Biochemist: The surface this binder has to cover lies on the helices of ZapA, a bacterial cell division protein. The binder is a nanobody, numbered straight along its chain.
ZapA, the target: MEKIDVNVYGDSYPLRVERRELTEKAARDVDKVMRLFAEKAPTFESSKLAVLTAISFAEKKIELEEEMASLKQNIARLNVFLRQNLS
The starting binder: EVQLVESGGGLVQPGGSLRLSCAASGRLFGFNRMGWYRQAPGKGRELVAGISSLGGTTGYADSVKGRFTISRDNAKNTLYLQMNSLRPEDTAVYYCAFLLGFSSFRADDEFAYWGQGTLVTVSS

A model of the two together, with the target as the first chain:
Amino acid sequence: MEKIDVNVYGDSYPLRVERRELTEKAARDVDKVMRLFAEKAPTFESSKLAVLTAISFAEKKIELEEEMASLKQNIARLNVFLRQNLS
Amino acid sequence: EVQLVESGGGLVQPGGSLRLSCAASGRLFGFNRMGWYRQAPGKGRELVAGISSLGGTTGYADSVKGRFTISRDNAKNTLYLQMNSLRPEDTAVYYCAFLLGFSSFRADDEFAYWGQGTLVTVSS
């Protein structure tokens, strides 16, 4: 466990983490997406920008889960095909 | 900041093909939905094709289904539109779009970033 400080949208957040590089990268991505939303909605408070950002990352997680399920299904079909066509 | 640069437009005869490219800058390219839109003279901007963050899900306007194919290469930060069997009604300025988060592919989406556009003219 490491202690780190990450900066997101002008605020510092002390965290205890297992993988420093992973968490620092995640914080930078959150900061960047918050700032993209702020460019389009400059009157939104940071709390609303954070919620929009959280929803966008939650949607990406769901899309990745759907893609993983599709890939697992394709691998299963390929395994059946290979078994049927190997001598 | 997000920068989008379209290329590959030009003049082509009916029945011809073109491939549009969109070079995106930034490390968030693989995290967002992207799309191709077009605007014909005197008309509003309309969705042509959309693609999910990983490219596993695509969608097309009915007028281009079976003729156009959207794809992306996240290693190259590039979005593509392969346009086959082009018709005069496909004549338009084509725009690449980078869509923030959960937004729909609506042409009036406030949370989209747009490129400058590339002109496609289909004419005999």
What does that surface offer?

Structural biologist: Oily residues set among charged ones. L36, F37, L52, I55 and L64 are greasy, K32, R35, K40 and K60 are positive, and E39, E59, E63 and E67 are negative. Everything we say about structure or binding here is computed, not measured at the bench. The model can't place the starting binder with any confidence, so its contacts are unknown.

Biochemist: Round one is S52K/S103G, in CDR2 and CDR3. Is it predicted to strengthen the binder's hold on the target?

Structural biologist: No, predicted binding stays roughly where it was, so the starting binder remains the current lead. The variant can't be placed reliably either, so the contacts explain nothing.

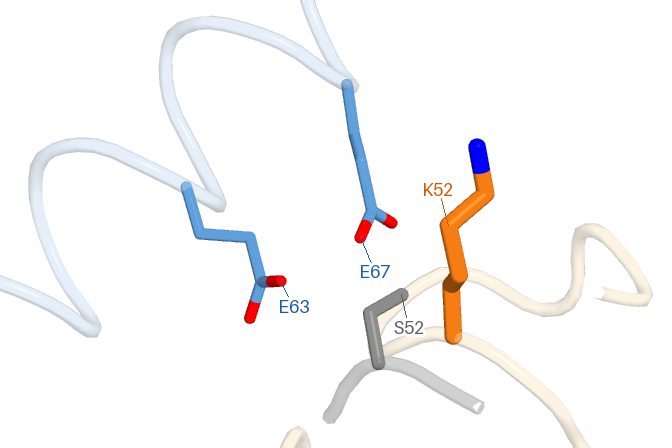
Close-up of S52K, with the old side chain in gray, the new one in orange, and target residues E63 and E67 in blue. Only one of the repeated predictions is pictured each time, with dashes for its possible hydrogen bonds; the text follows the consensus of the predictions, so the two can differ.

Biochemist: Next is F111M/Y113E, both late in CDR3, again with no dependable contacts beforehand. Is the variant a stronger or weaker binder than the current lead?

Structural biologist: Weaker, by prediction, so the lead stands. There is still no trustworthy pose. One inference is that losing two aromatic rings hurts, but no contacts back it up.

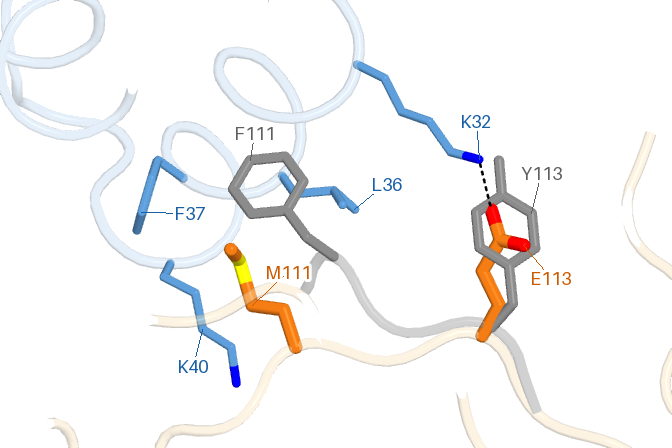
F111M and Y113E near target residues K32, L36, F37 and K40, with the old binder laid onto the new pose.

Biochemist: Then F31H in CDR1 with L100F and F102Y in CDR3, the old contacts still unknown. Worth it?

Structural biologist: Probably not; binding is predicted to fall. The pose remains uncertain, so I can't say which of the three substitutions is to blame. The lead is unchanged.

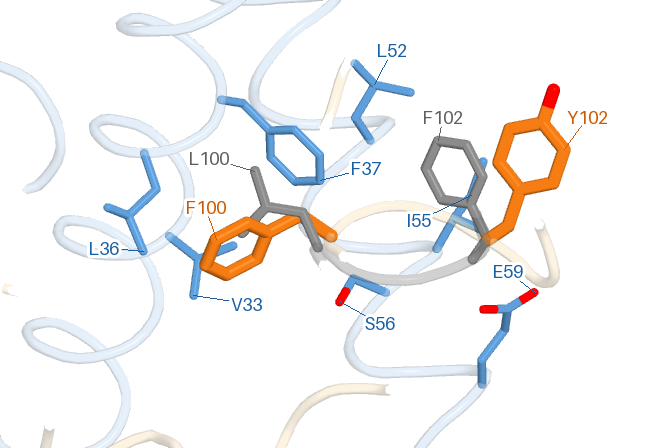
L100F and F102Y beside target residues V33, L36, F37, L52, I55, S56 and E59.

Biochemist: The next round is L28T in CDR1, L54V in CDR2 and S103G in CDR3, with nothing reliable known about the old residues. Does the set weaken or strengthen predicted binding?

Structural biologist: It strengthens it, and all three carry forward into a new lead. Now there are contacts to read: V54 packs against the target's L64 and E67, while T28 grazes K32 and G103 grazes E59. With no earlier pose to compare, the credit stays shared.

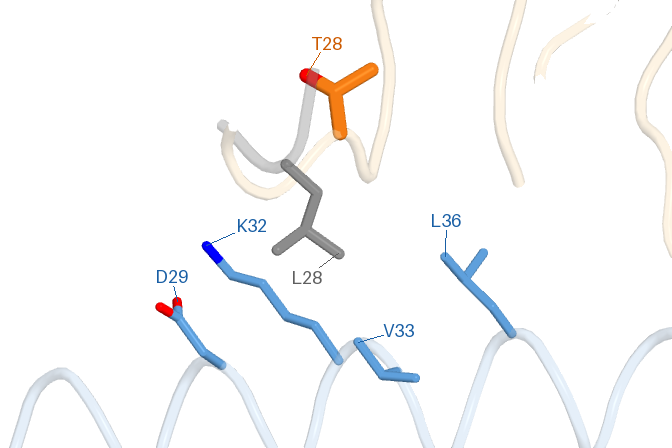
L28T near target residues D29, K32, V33 and L36.

Biochemist: On that lead, L99H/L100F in CDR3. L99 has no steady contact, and L100 packs on the target's L36 and F37. Does the pair strengthen the modelled hold?

Structural biologist: Yes, by a large margin in the predictions, and both substitutions are kept. F100 still covers L36 and F37, reaches K40 as well, and its backbone hydrogen-bonds to K60. H99 touches nothing steadily. The larger aromatic ring probably helps, though the two changes were not separated. Elsewhere, the binder's R33 gains a salt bridge with E63.

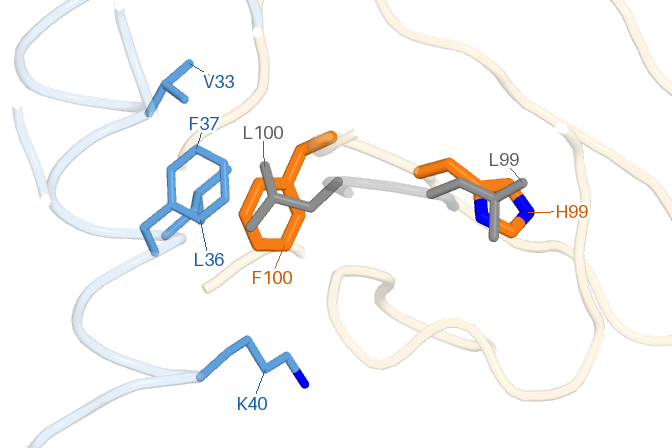
L99H and L100F near target residues V33, L36, F37 and K40.

Biochemist: Now R27F/F100M/F102H. R27, in CDR1, packs on K32, R35 and L36 and forms a salt bridge with E39. F100 has the contacts you just gave, and F102 packs on F37, L52, I55 and S56. Stronger or weaker than the current lead?

Structural biologist: Far weaker, the model predicts, so none is kept. F27 only brushes K32 and L36, and M100 loses K40 and the K60 bond. H102 actually gains hydrogen bonds, to E59 and to the backbone of L52, but they don't rescue the design. A likely factor is that phenylalanine has no charge to pair with E39.

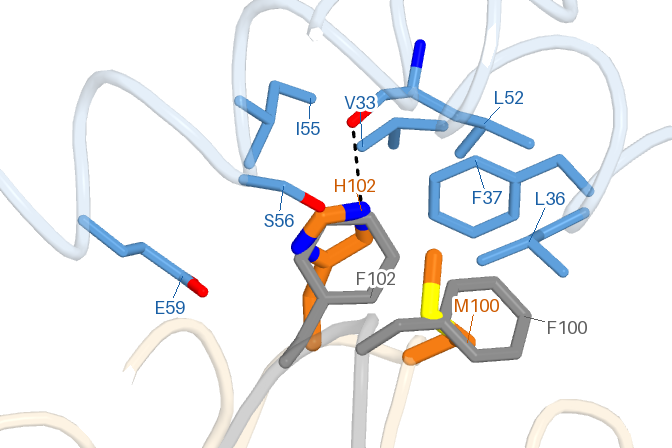
F100M and F102H among target residues V33, L36, F37, L52, I55, S56 and E59.

Biochemist: R27N/T28Y/F100Y goes back to the same lead. R27 and F100 do as before, and T28 offers a backbone hydrogen bond to K32. Worth trying?

Structural biologist: Probably not; binding is predicted to drop, and the lead holds. N27 merely skims K32, and Y28 finds no steady partner. Y100 still packs on L36 and F37 and adds hydrogen bonds, including one to the backbone of L36. The loss of arginine's charge may outweigh that, but the round doesn't isolate it.

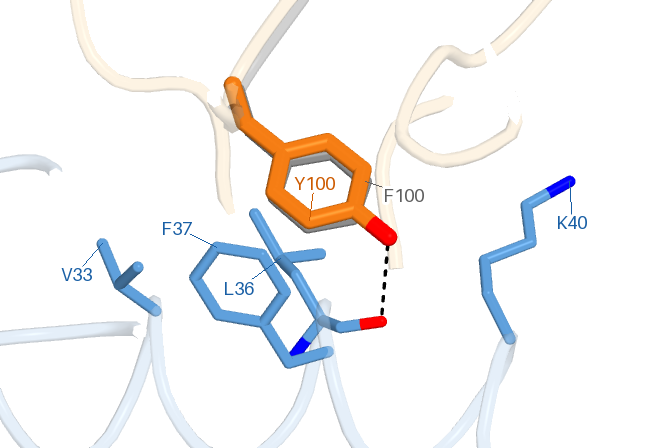
F100Y near target residues V33, L36, F37 and K40.

Biochemist: F31Y/V54I/G103L touches all three loops. F31 packs on K60, V54 on L64, and G103 makes only a backbone hydrogen bond to E59. Does predicted binding weaken or strengthen?

Structural biologist: It strengthens, and all three join the lead. Y31 now reaches L64 as well as K60, I54 covers both L64 and E67, and L103 keeps its backbone bond while packing on E59 and E63. Each new side chain is larger than the old one, so the likely reason is extra covered surface, shared among the three.

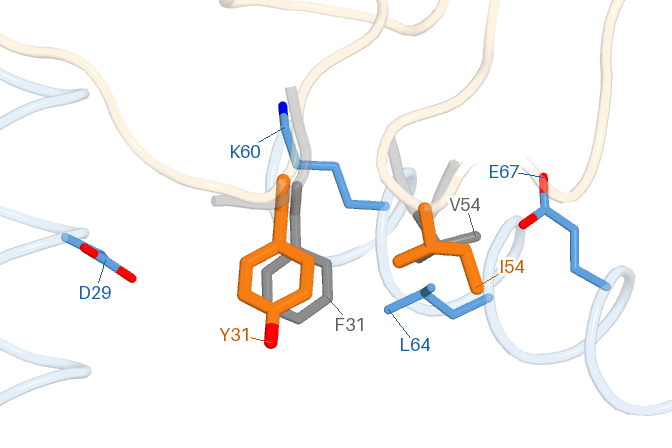
F31Y and V54I near target residues D29, K60, L64 and E67.

Biochemist: Next, R33Q/F102Y/F111Y. R33 has its salt bridge with E63, F102 packs on F37, L52, I55, S56 and E59, and F111 sits on F37 and K40. Does this tighten the predicted hold?

Structural biologist: No, predicted binding gets much weaker, and the lead is untouched. The variant no longer has a reliable pose, so there are no new contacts to compare. Glutamine can't form a salt bridge with E63, which may be part of it.

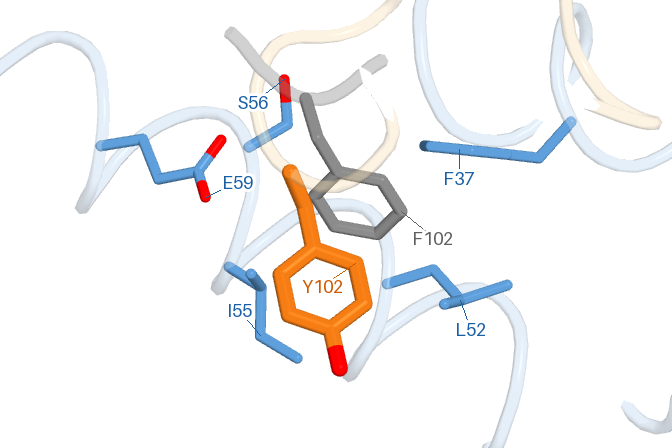
F102Y beside target residues F37, L52, I55, S56 and E59.

Biochemist: I54L/A112S looks gentle. I54 packs on L64 and E67, and A112 gives a backbone hydrogen bond to K40. Stronger or weaker?

Structural biologist: Much weaker, on prediction, so the lead keeps I54 and A112. The pose becomes unreliable, and nothing in the contacts explains so large a drop from such small changes.

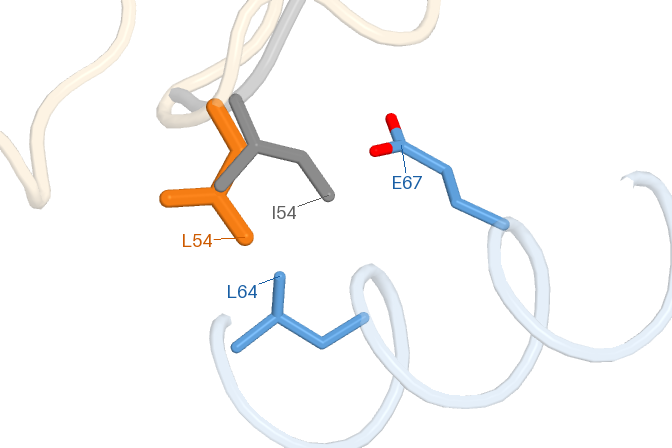
I54L near target residues L64 and E67, with the variant laid onto the earlier design's pose.

Biochemist: S52I/I54G/E110D, then. S52 hydrogen-bonds to E67, I54 is as before, and E110 just touches K40. Worth it?

Structural biologist: Probably not; a steep fall in binding is predicted, and the lead stays. I52 only grazes E63 and E67, G54 only grazes E67, and D110 is much like E110. Glycine has no side chain to cover L64, which probably contributes.

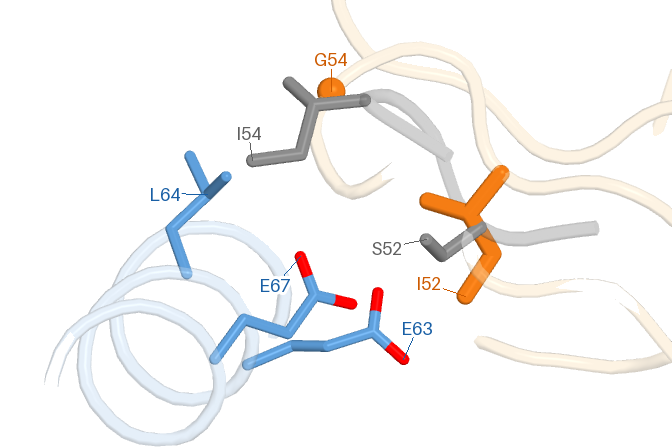
S52I and I54G near target residues E63, L64 and E67.

Biochemist: F98L/F111Y/Y113D is all CDR3. F98 has no steady contact and F111 packs on F37 and K40. Y113 packs on L36 and K40 and hydrogen-bonds to E39. Does the set weaken or strengthen predicted binding?

Structural biologist: It weakens it severely, and the lead stands. No dependable pose survives. Aspartate lacks the ring that covers L36 and K40, so Y113D is a plausible contributor, though not a proven one.

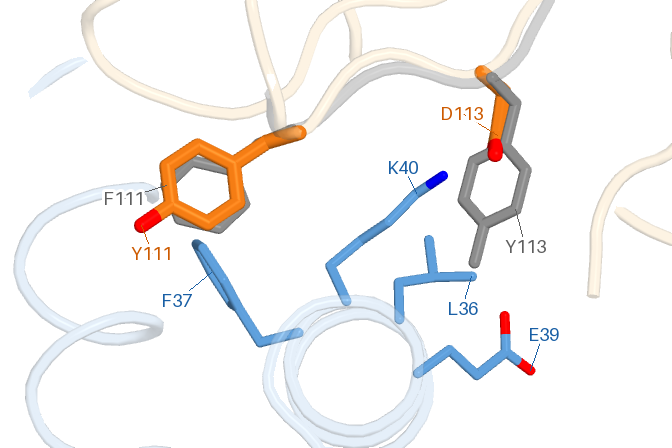
F111Y and Y113D near target residues L36, F37, E39 and K40, with the variant laid onto the earlier design's pose.

Biochemist: Consider S53N/L103I/F111L. S53 lightly touches E63, L103 packs on E59 and E63, and F111 covers F37 and K40. Does it improve the modelled grip?

Structural biologist: No, the prediction is a far weaker binder, so the lead remains. The pose is again unreliable. Leucine at 111 gives up the aromatic ring, which may matter, but three changes arrived together.

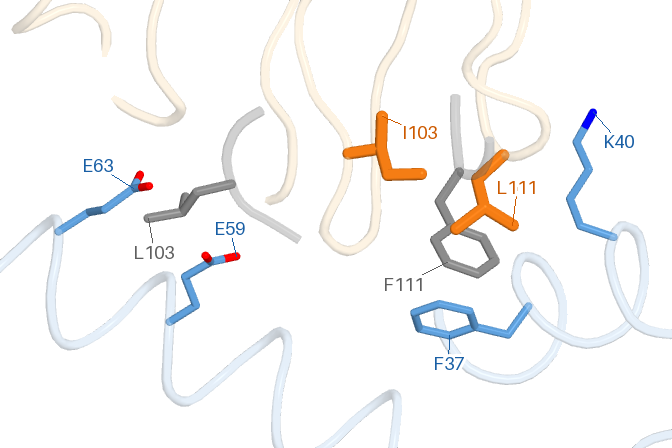
L103I and F111L near target residues F37, K40, E59 and E63.

Biochemist: R27S/I54L revisits two positions. R27 has its packing and its salt bridge with E39, and I54 sits on L64 and E67. How does it compare with the lead?

Structural biologist: It is predicted to be far weaker, and the lead is retained. L54 keeps the same two contacts, while S27 has none that last. That makes the lost arginine charge the likelier culprit, without settling it.

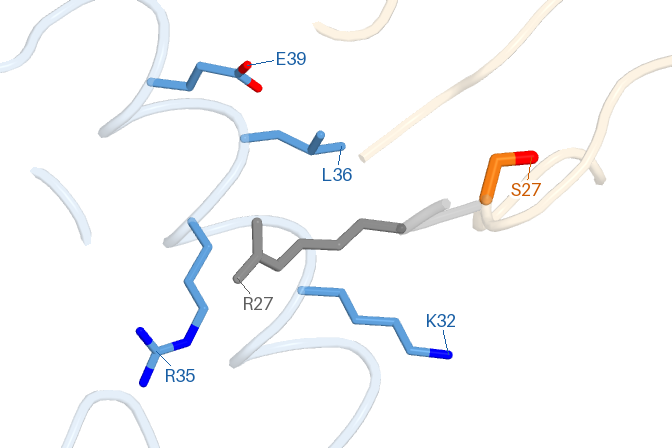
R27S near target residues K32, R35, L36 and E39.

Biochemist: R27F/Y113K removes that arginine again, along with the tyrosine that packs on L36 and K40 and bonds to E39. Any merit in it?

Structural biologist: Probably not; predicted binding falls, so the lead is kept. F27 packs on K32 and V33 but can't pair with E39, and K113 hardly meets E39 despite its opposite charge. Losing the tyrosine's ring probably costs something too.

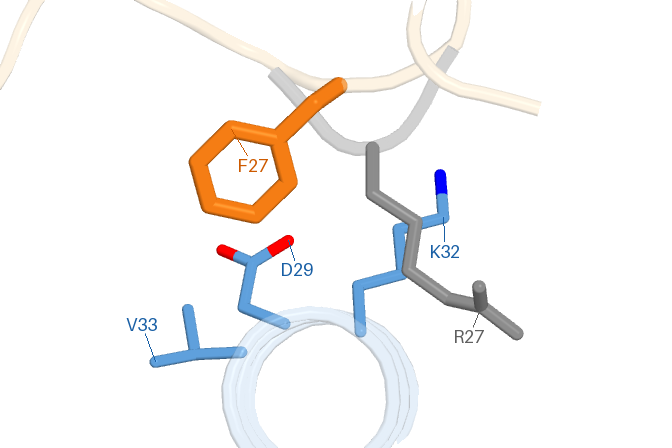
R27F near target residues D29, K32 and V33, with the old binder laid onto the new pose.

Biochemist: And F102I/L103N? F102 packs on F37, L52, I55, S56 and E59, and L103 on E59 and E63, with its backbone bond to E59. Weaker or stronger, by prediction?

Structural biologist: Weaker, by a wide margin, and the lead is unchanged. I102 keeps only I55 and S56. N103 keeps the backbone bond but loses its packing. Less greasy surface is covered, which probably hurts.

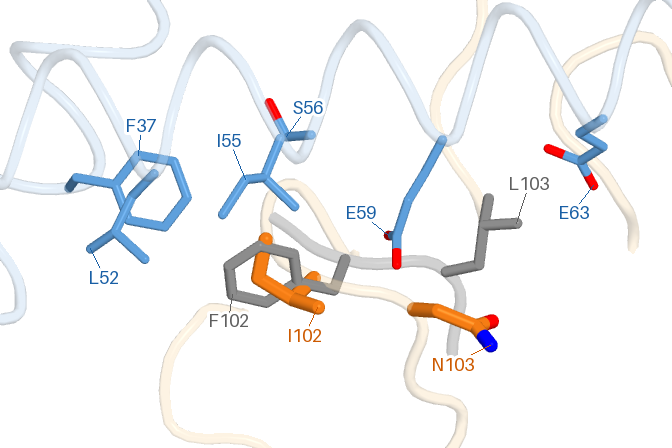
F102I and L103N near target residues F37, L52, I55, S56, E59 and E63.

Biochemist: So which design comes out on top?

Structural biologist: The one set by F31Y/V54I/G103L, which also carries L28T, L99H and L100F. It is predicted to bind far better than the starting binder, and its pose is modelled with confidence.
The best design: EVQLVESGGGLVQPGGSLRLSCAASGRTFGYNRMGWYRQAPGKGRELVAGISSIGGTTGYADSVKGRFTISRDNAKNTLYLQMNSLRPEDTAVYYCAFHFGFLSFRADDEFAYWGQGTLVTVSS

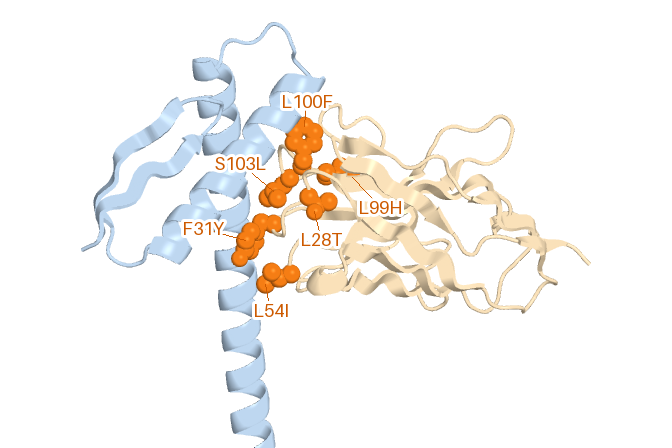
The whole complex, with the target in pale blue, the binder in pale orange, and side chains that differ from the start shown as orange spheres.

Biochemist: What does this target want from a binder?

Structural biologist: The predictions favor greasy CDR3 side chains over the target's oily patch. Phenylalanine suits positions 100, 102 and 111: it is both aromatic and nonpolar, and every replacement tried from the confident designs came with a loss. Y113 combines a ring with a hydrogen bond to E39, and acids or lysine there did poorly.

Around that patch, charge matters. Keep arginine at 27 for E39 and at 33 for E63; uncharged replacements always came with a drop. In CDR2, I54 covers L64 and S52 bonds to E67. L103 and Y31 add packing at the edge.

Avoid trimming side chains that cover the surface, or swapping an arginine for a neutral residue. Even mild changes, such as leucine at 54 or isoleucine at 103, appeared only in losing sets. Since every round combined substitutions, these are leanings, not proof for any single position.